Minibinder variants against a DUF4019 domain-containing protein

The target was a DUF4019 domain-containing protein from a Xanthomonadales bacterium.

Target sequence: MVQPLPAAAPPVVVVKVEPPVATALVKRFAAAYSAGDGSQFDEVLADGLQGPVLEQMRTRIASASMRYLEVGEMQWLDGAANLQAQASVRETFVPQGGKRAETRVGQMRWAFQLENGQPKIAGLEFRAN

Starting binder: QEITAEELIEKFAALLKQNFPPDDPDYKKNKKILEEAEKHPEKYTVEGVLKIIQEAQKEILKK

A model of the two together, with the target as the first chain:
Amino acid sequence: MVQPLPAAAPPVVVVKVEPPVATALVKRFAAAYSAGDGSQFDEVLADGLQGPVLEQMRTRIASASMRYLEVGEMQWLDGAANLQAQASVRETFVPQGGKRAETRVGQMRWAFQLENGQPKIAGLEFRAN
Amino acid sequence: QEITAEELIEKFAALLKQNFPPDDPDYKKNKKILEEAEKHPEKYTVEGVLKIIQEAQKEILKK
């Protein structure tokens, strides 16, 4: 007698990055950047993520003496296969060896994915105002 | 478009409220710093407040 398999194994739940988790990732992203903590900054990023915005931010982590990234209210973007968010940002930083703060304002966009079951930032764009 | 020390002090206040419970020792320490800055904003530069914010961000990361 062939015993029937259970009608299905419990479905493998595909865990998506949901807005509360994405918000926490962006908060860690901003806090790590502002603290100048390169290892914590990299920890929230998908492996191998590259781009001009990211390279600029890594340069400022390595070389600016002070930095603060303020992230405004998150807007969630429709229609993407993975979750994306956009927010107004203000970055204030003091270049290495400088005495005067510089300010940039614009819109930052993040894409989110699971990487080996871990939520990560998988895309990063910035548009200056 | 330059931010002022006063505006950054306001941002520091918001940062503390959003990231620390009121009974956290790090909140209490930073609240004293905030209150002093609010009373005497003319004593602070943009760069000085940025340093205060940077230290608070390091504390937030440890949470």

Every structure and binding outcome described here was predicted by computation, and none was measured.

The first variant swapped K to N at position 11 of the starting binder, the initial template. Predicted binding was weaker. K11, in the binder's first helix, had formed a salt bridge with target E70. N11 hydrogen bonded to E70 and touched target Y68, but a short, neutral amide probably could not replace the charge pair.

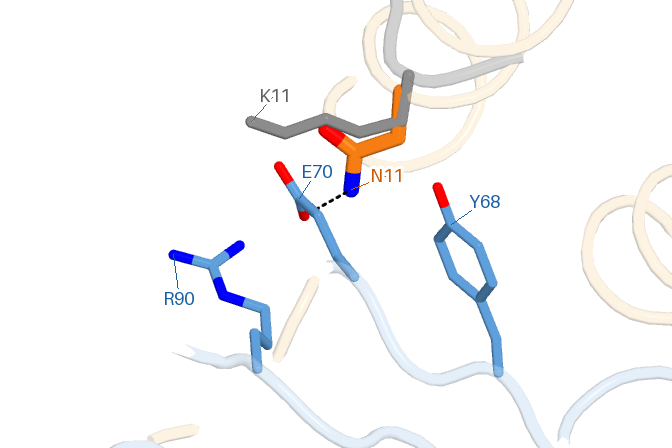
K to N at binder position 11, with the old side chain in gray, the new one in orange, and target Y68, E70 and R90 in blue. Dashes in these pictures mark polar contacts in a single prediction; the discussion ignores those that don't recur across predictions.

Swapping E to I at position 47 and L to F at position 61 made the binder less likely to bind, by the model. Both sites lay in its third helix. E47 had rested against target K99 and R100 and hydrogen bonded to the A101 backbone, while L61 had covered target A31 and A32. The variant could not be placed reliably, so neither swap could be singled out.

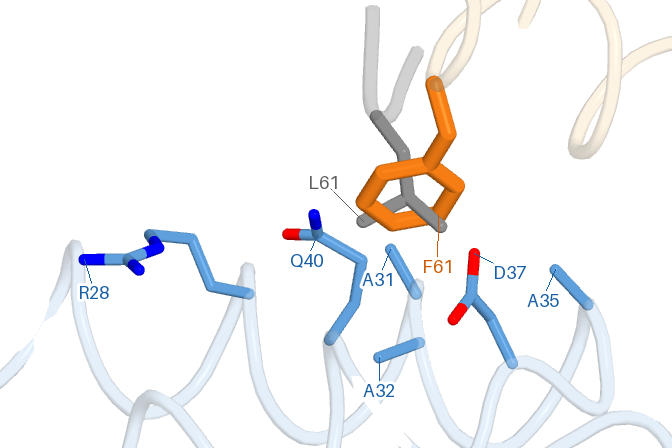
L to F at position 61, with target R28, A31, A32 and A35.

With K to R at position 58, predicted binding was about the same. K58 had lain against target A35, which R58 only grazed. Neither had an acidic partner there, which may explain the indifference. The template stayed as it was.

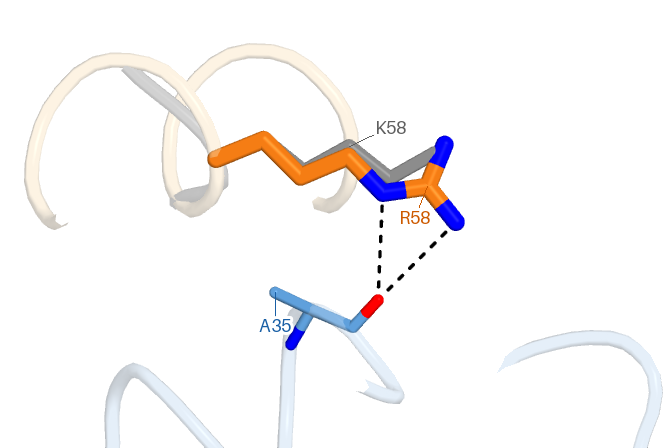
K to R at position 58, with target A35.

The next variant swapped K to R at position 11, and predicted binding was stronger. R11 kept the salt bridge to target E70 and also reached target R90, despite their like charges. Binder E7 lost its own salt bridge to R90, while binder L61 gained contact with target Q40. Arginine's broad, charged tip may have suited E70 better than lysine's. This variant became the template.

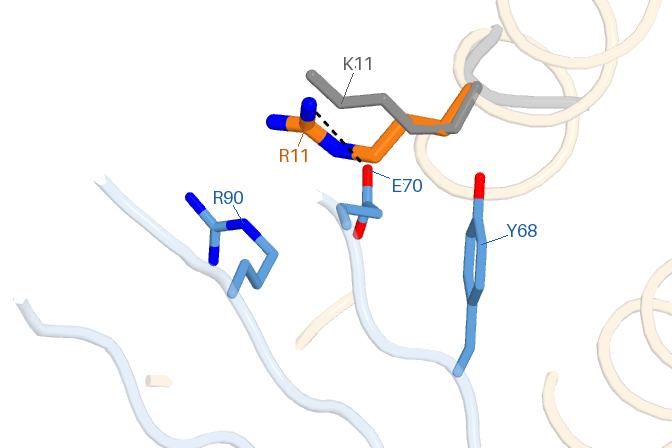
K to R at position 11, with target Y68, E70 and R90.

K to L at position 51, together with Q to F at position 54, weakened predicted binding. L51 met target M66 and F54 met target A35, just as the old residues had. The greasier side chains thus found no new partners, although the contacts did not explain the decline.

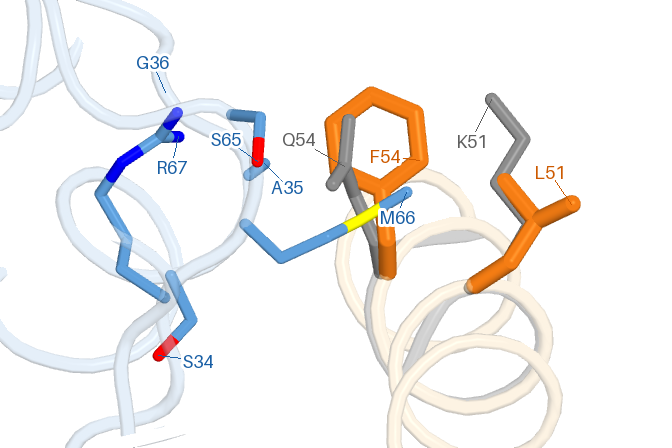
Q to F at position 54 and K to L at position 51, with target A35, M66 and R67.

A variant with E to K at position 47 and L to M at position 61 was far less likely to bind, by the model. E47 had only skimmed target M66, V94 and K99 in this template, and K47 settled against V94. M61 still covered target A31 and A32 and added A35 and D37, but lost L61's contact with Q40 and its backbone hydrogen bond to R28. Either that shift or a positive charge near the target's K99 and R100 loop could have been costly.

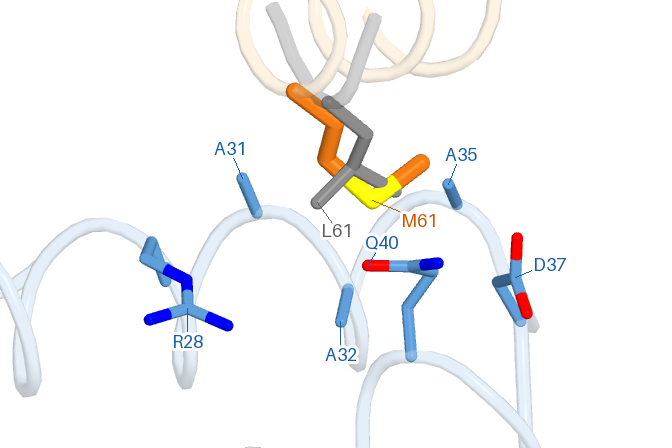
L to M at position 61, with target R28, A31, A32, D37 and Q40.

Predicted binding was much weaker after R to M at position 11 and Q to M at position 54. The model found no dependable arrangement for the complex. Methionine could not supply R11's salt bridge to target E70, a plausible cause, but the replacement of Q54 beside target A35 may also have mattered.

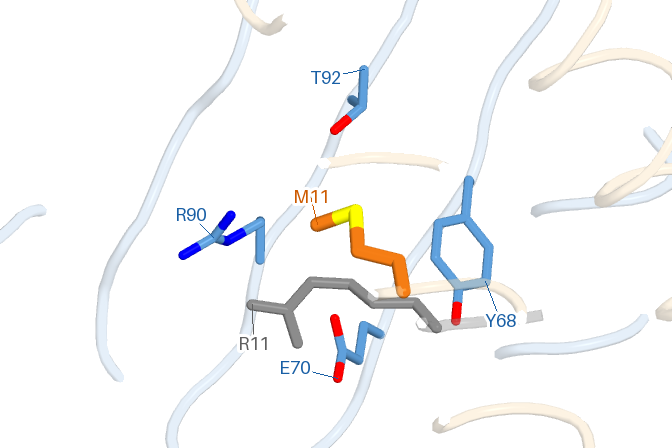
R to M at position 11, with target Y68, E70 and R90.

Pairing R to P at position 11 with I to E at position 53 also made predicted binding far weaker. P11 touched target E70 without a salt bridge, and proline tends to disrupt helices. E53 stayed against target Y68, putting a charge where I53 had offered the ring a nonpolar surface. A new backbone hydrogen bond between binder Q1 and target T103 evidently did not compensate.

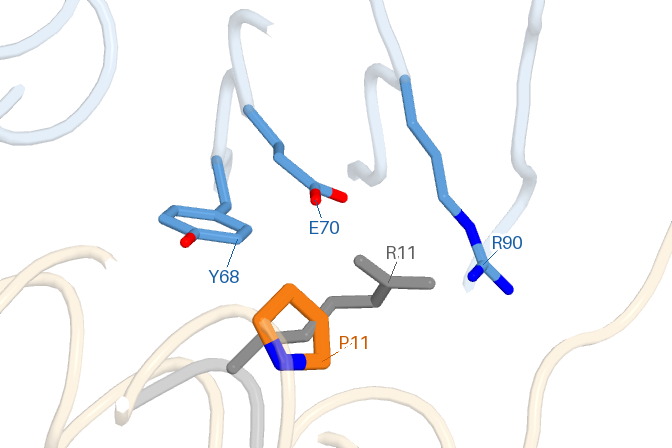
R to P at position 11, with target Y68, E70 and R90.

E to D at position 47 and Q to F at position 54 left the binder much less likely to bind, by the model. The shorter D47 kept only a faint contact with target V94. F54 extended from target A35 to M66, while binder Q57 lost A35. The bulky ring may have disturbed the neighboring fit, though its effect was not isolated.

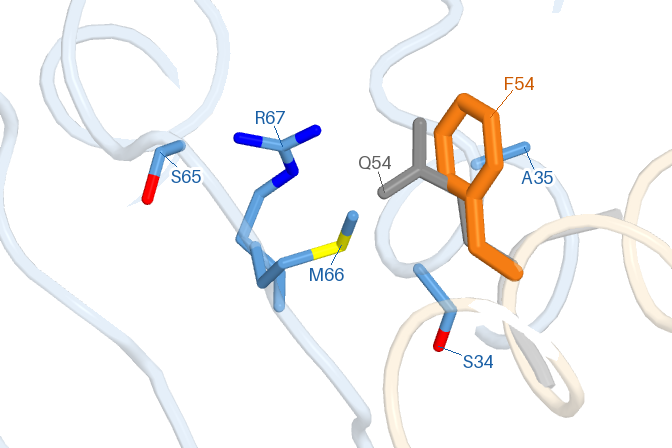
Q to F at position 54, with target S34, A35 and M66.

When R to H at position 11 came with L to S at position 50, predicted binding fell sharply. No trustworthy binding position emerged. Histidine, shorter and mostly neutral, was presumably a poor partner for target E70, and serine removed the nonpolar bulk that L50 had set against target M66 and T92.

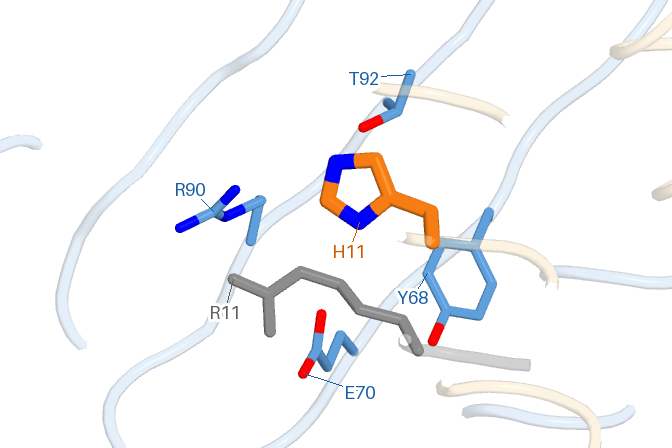
R to H at position 11, with target Y68, E70 and R90.

The variant with L to F at position 15 and L to M at position 61 had far weaker predicted binding. L15 had brushed target Y68, and L61 had sat among target R28, A31, A32 and Q40. The placement was again too uncertain to give new contacts. Both variants carrying M61 had now fared badly, but each had a second swap.

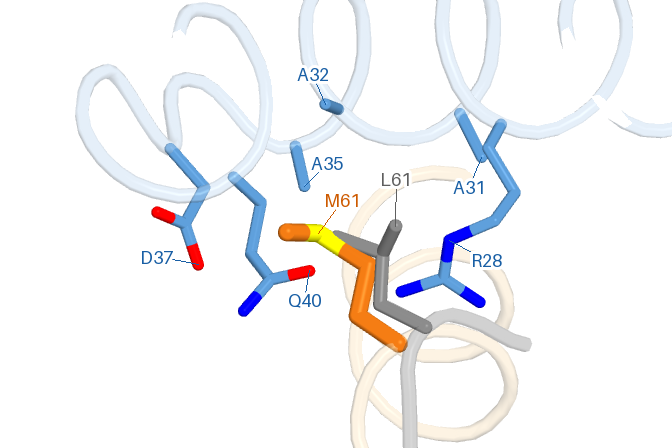
L to M at position 61, with the variant laid onto the template's pose beside target R28, A31, A32 and Q40.

E to Y at position 7 and E to V at position 47 made the binder more likely to bind, by the model. E7 had been only marginally in contact with target R90. Y7 lay against R90 and hydrogen bonded to both it and target E70, and binder R11 no longer crowded R90's charge. V47 skimmed target M66, V94 and K99, as E47 had. The contacts pointed toward the tyrosine's ring and hydroxyl, but the swaps were not tested apart. Both entered the template.

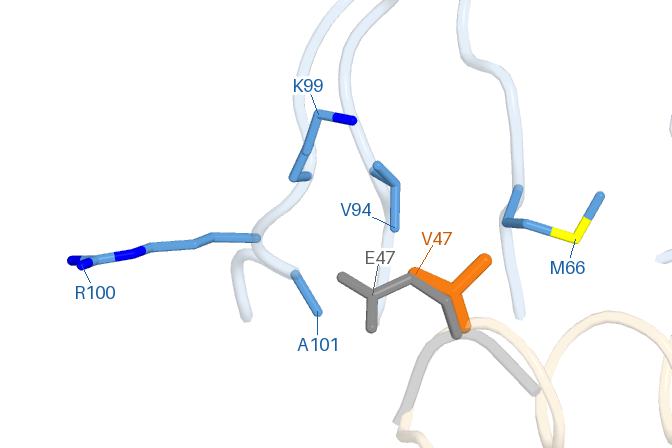
E to V at position 47, with target M66, V94 and K99.

Next came V to I at position 47 and L to I at position 50, and predicted binding was much weaker. I47 made firmer contact with target V94. However, where L50 had spanned target M66, Y68 and T92, I50 kept only M66. Isoleucine branches closer to the backbone, so the loss may have been a matter of shape.

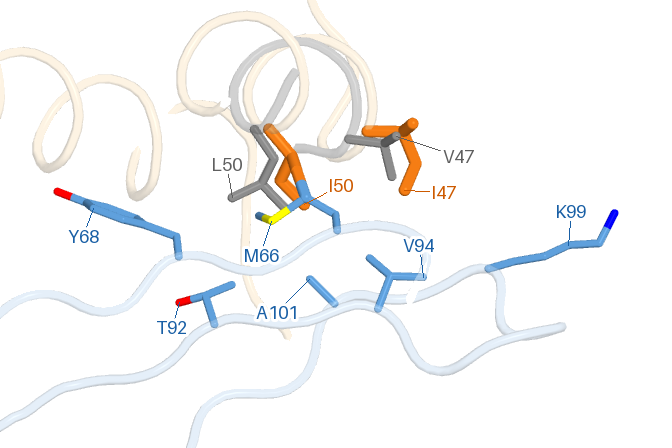
L to I at position 50 and V to I at position 47, with target M66, Y68, T92 and V94.

By the model, V to E at position 47 with Q to K at position 54 was far less likely to bind. E47 held no lasting contact with the target. K54 kept Q54's contact with target A35, lost M66, and brought its positive charge close to target R67. Binder R11 also moved back near target R90. Repulsion was a plausible contributor.

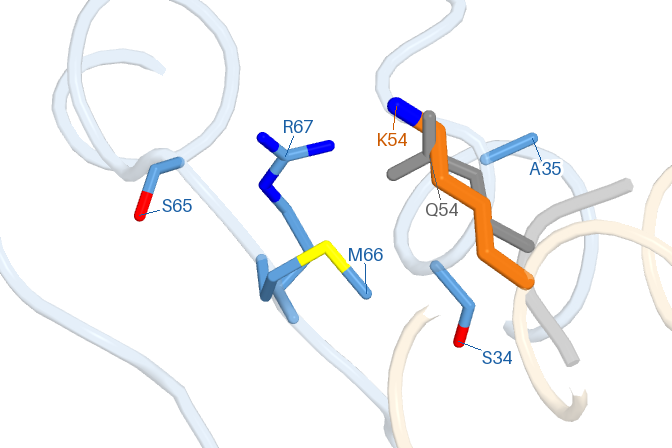
Q to K at position 54, with target A35, M66 and R67.

Swapping N to Y at position 19 and Q to S at position 57 strengthened predicted binding. N19 had scarcely reached target K27, whereas Y19 rested against it. S57 kept Q57's contacts with target A31, S34 and A35. Binder L15 now pressed against target Y68, and binder I60 against A31. The smaller serine may have let the helices approach while the tyrosine extended the interface. Both swaps were carried forward.

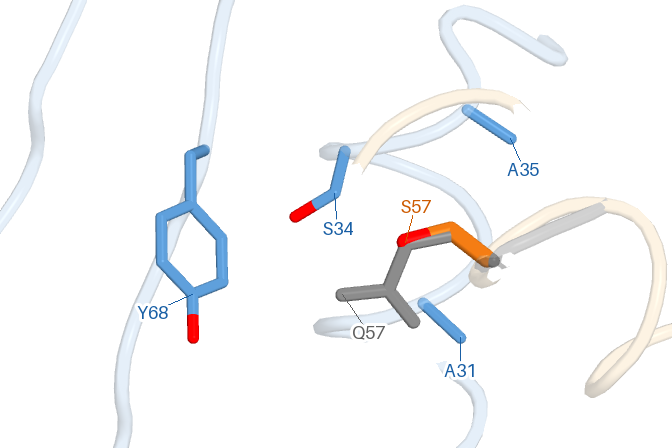
Q to S at position 57, with target A31, S34 and A35.

With L to V at position 15 and Q to E at position 18, the binder was more likely to bind, by the model. V15 stayed against target Y68, and binder L8 and R11 joined it there. Binder Y7 hydrogen bonded to target E70 but no longer to R90. E18 lost Q18's faint contact with target V71 and only grazed K27, without a salt bridge. A smaller residue at 15 may have made room around Y68, and E18 may have added a loose attraction to K27. Both swaps were kept.

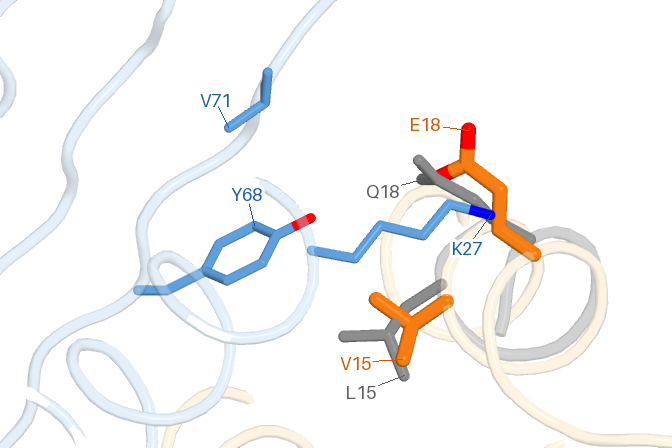
Q to E at position 18 and L to V at position 15, with target K27, Y68 and V71.

That variant was the best overall. It carried Y7, R11, V15, E18, Y19, V47 and S57, its interface was modelled with confidence, and its predicted binding was far stronger than that of the starting binder.

Final binder: QEITAEYLIERFAAVLKEYFPPDDPDYKKNKKILEEAEKHPEKYTVVGVLKIIQEASKEILKK

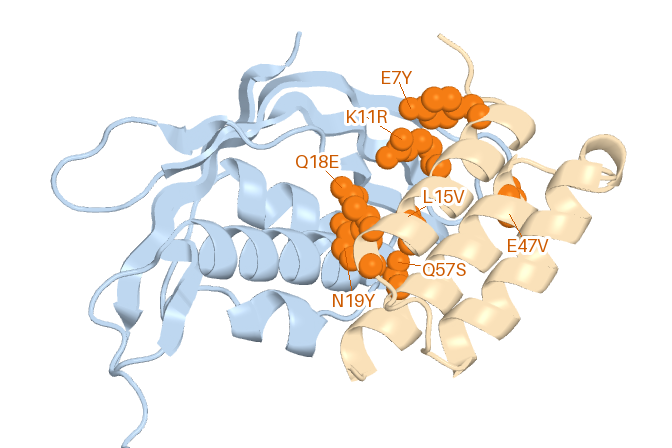
The final complex, with the target in pale blue, the binder in pale orange, and side chains that differ from the start as orange spheres.

On the target's strands, the predictions favored a long, positive side chain at binder position 11 to pair with E70, with arginine ahead of lysine and asparagine behind it. They also favored a tyrosine at 7, lying against target R90 and hydrogen bonding to E70. Target Y68 was best surrounded by nonpolar binder residues (L8, V15 and I53), with binder L50 covering target M66 and T92.

Along the target's helix, the favored binder set a small S57 against A31, S34 and A35, I60 against A31, L61 between R28 and Q40, and Y19 against K27. A neutral Q54 spanned target A35 and M66. Binder position 58 accepted lysine or arginine, and V47 stayed at the fringe.

The predictions argued against removing the charge at binder position 11. They also disfavored variants with serine or isoleucine at 50, an acid at 53, phenylalanine, methionine or lysine at 54, and phenylalanine or methionine at 61. Only positions 11 and 58 were changed alone, so the other preferences remained inferences from paired swaps and modelled contacts.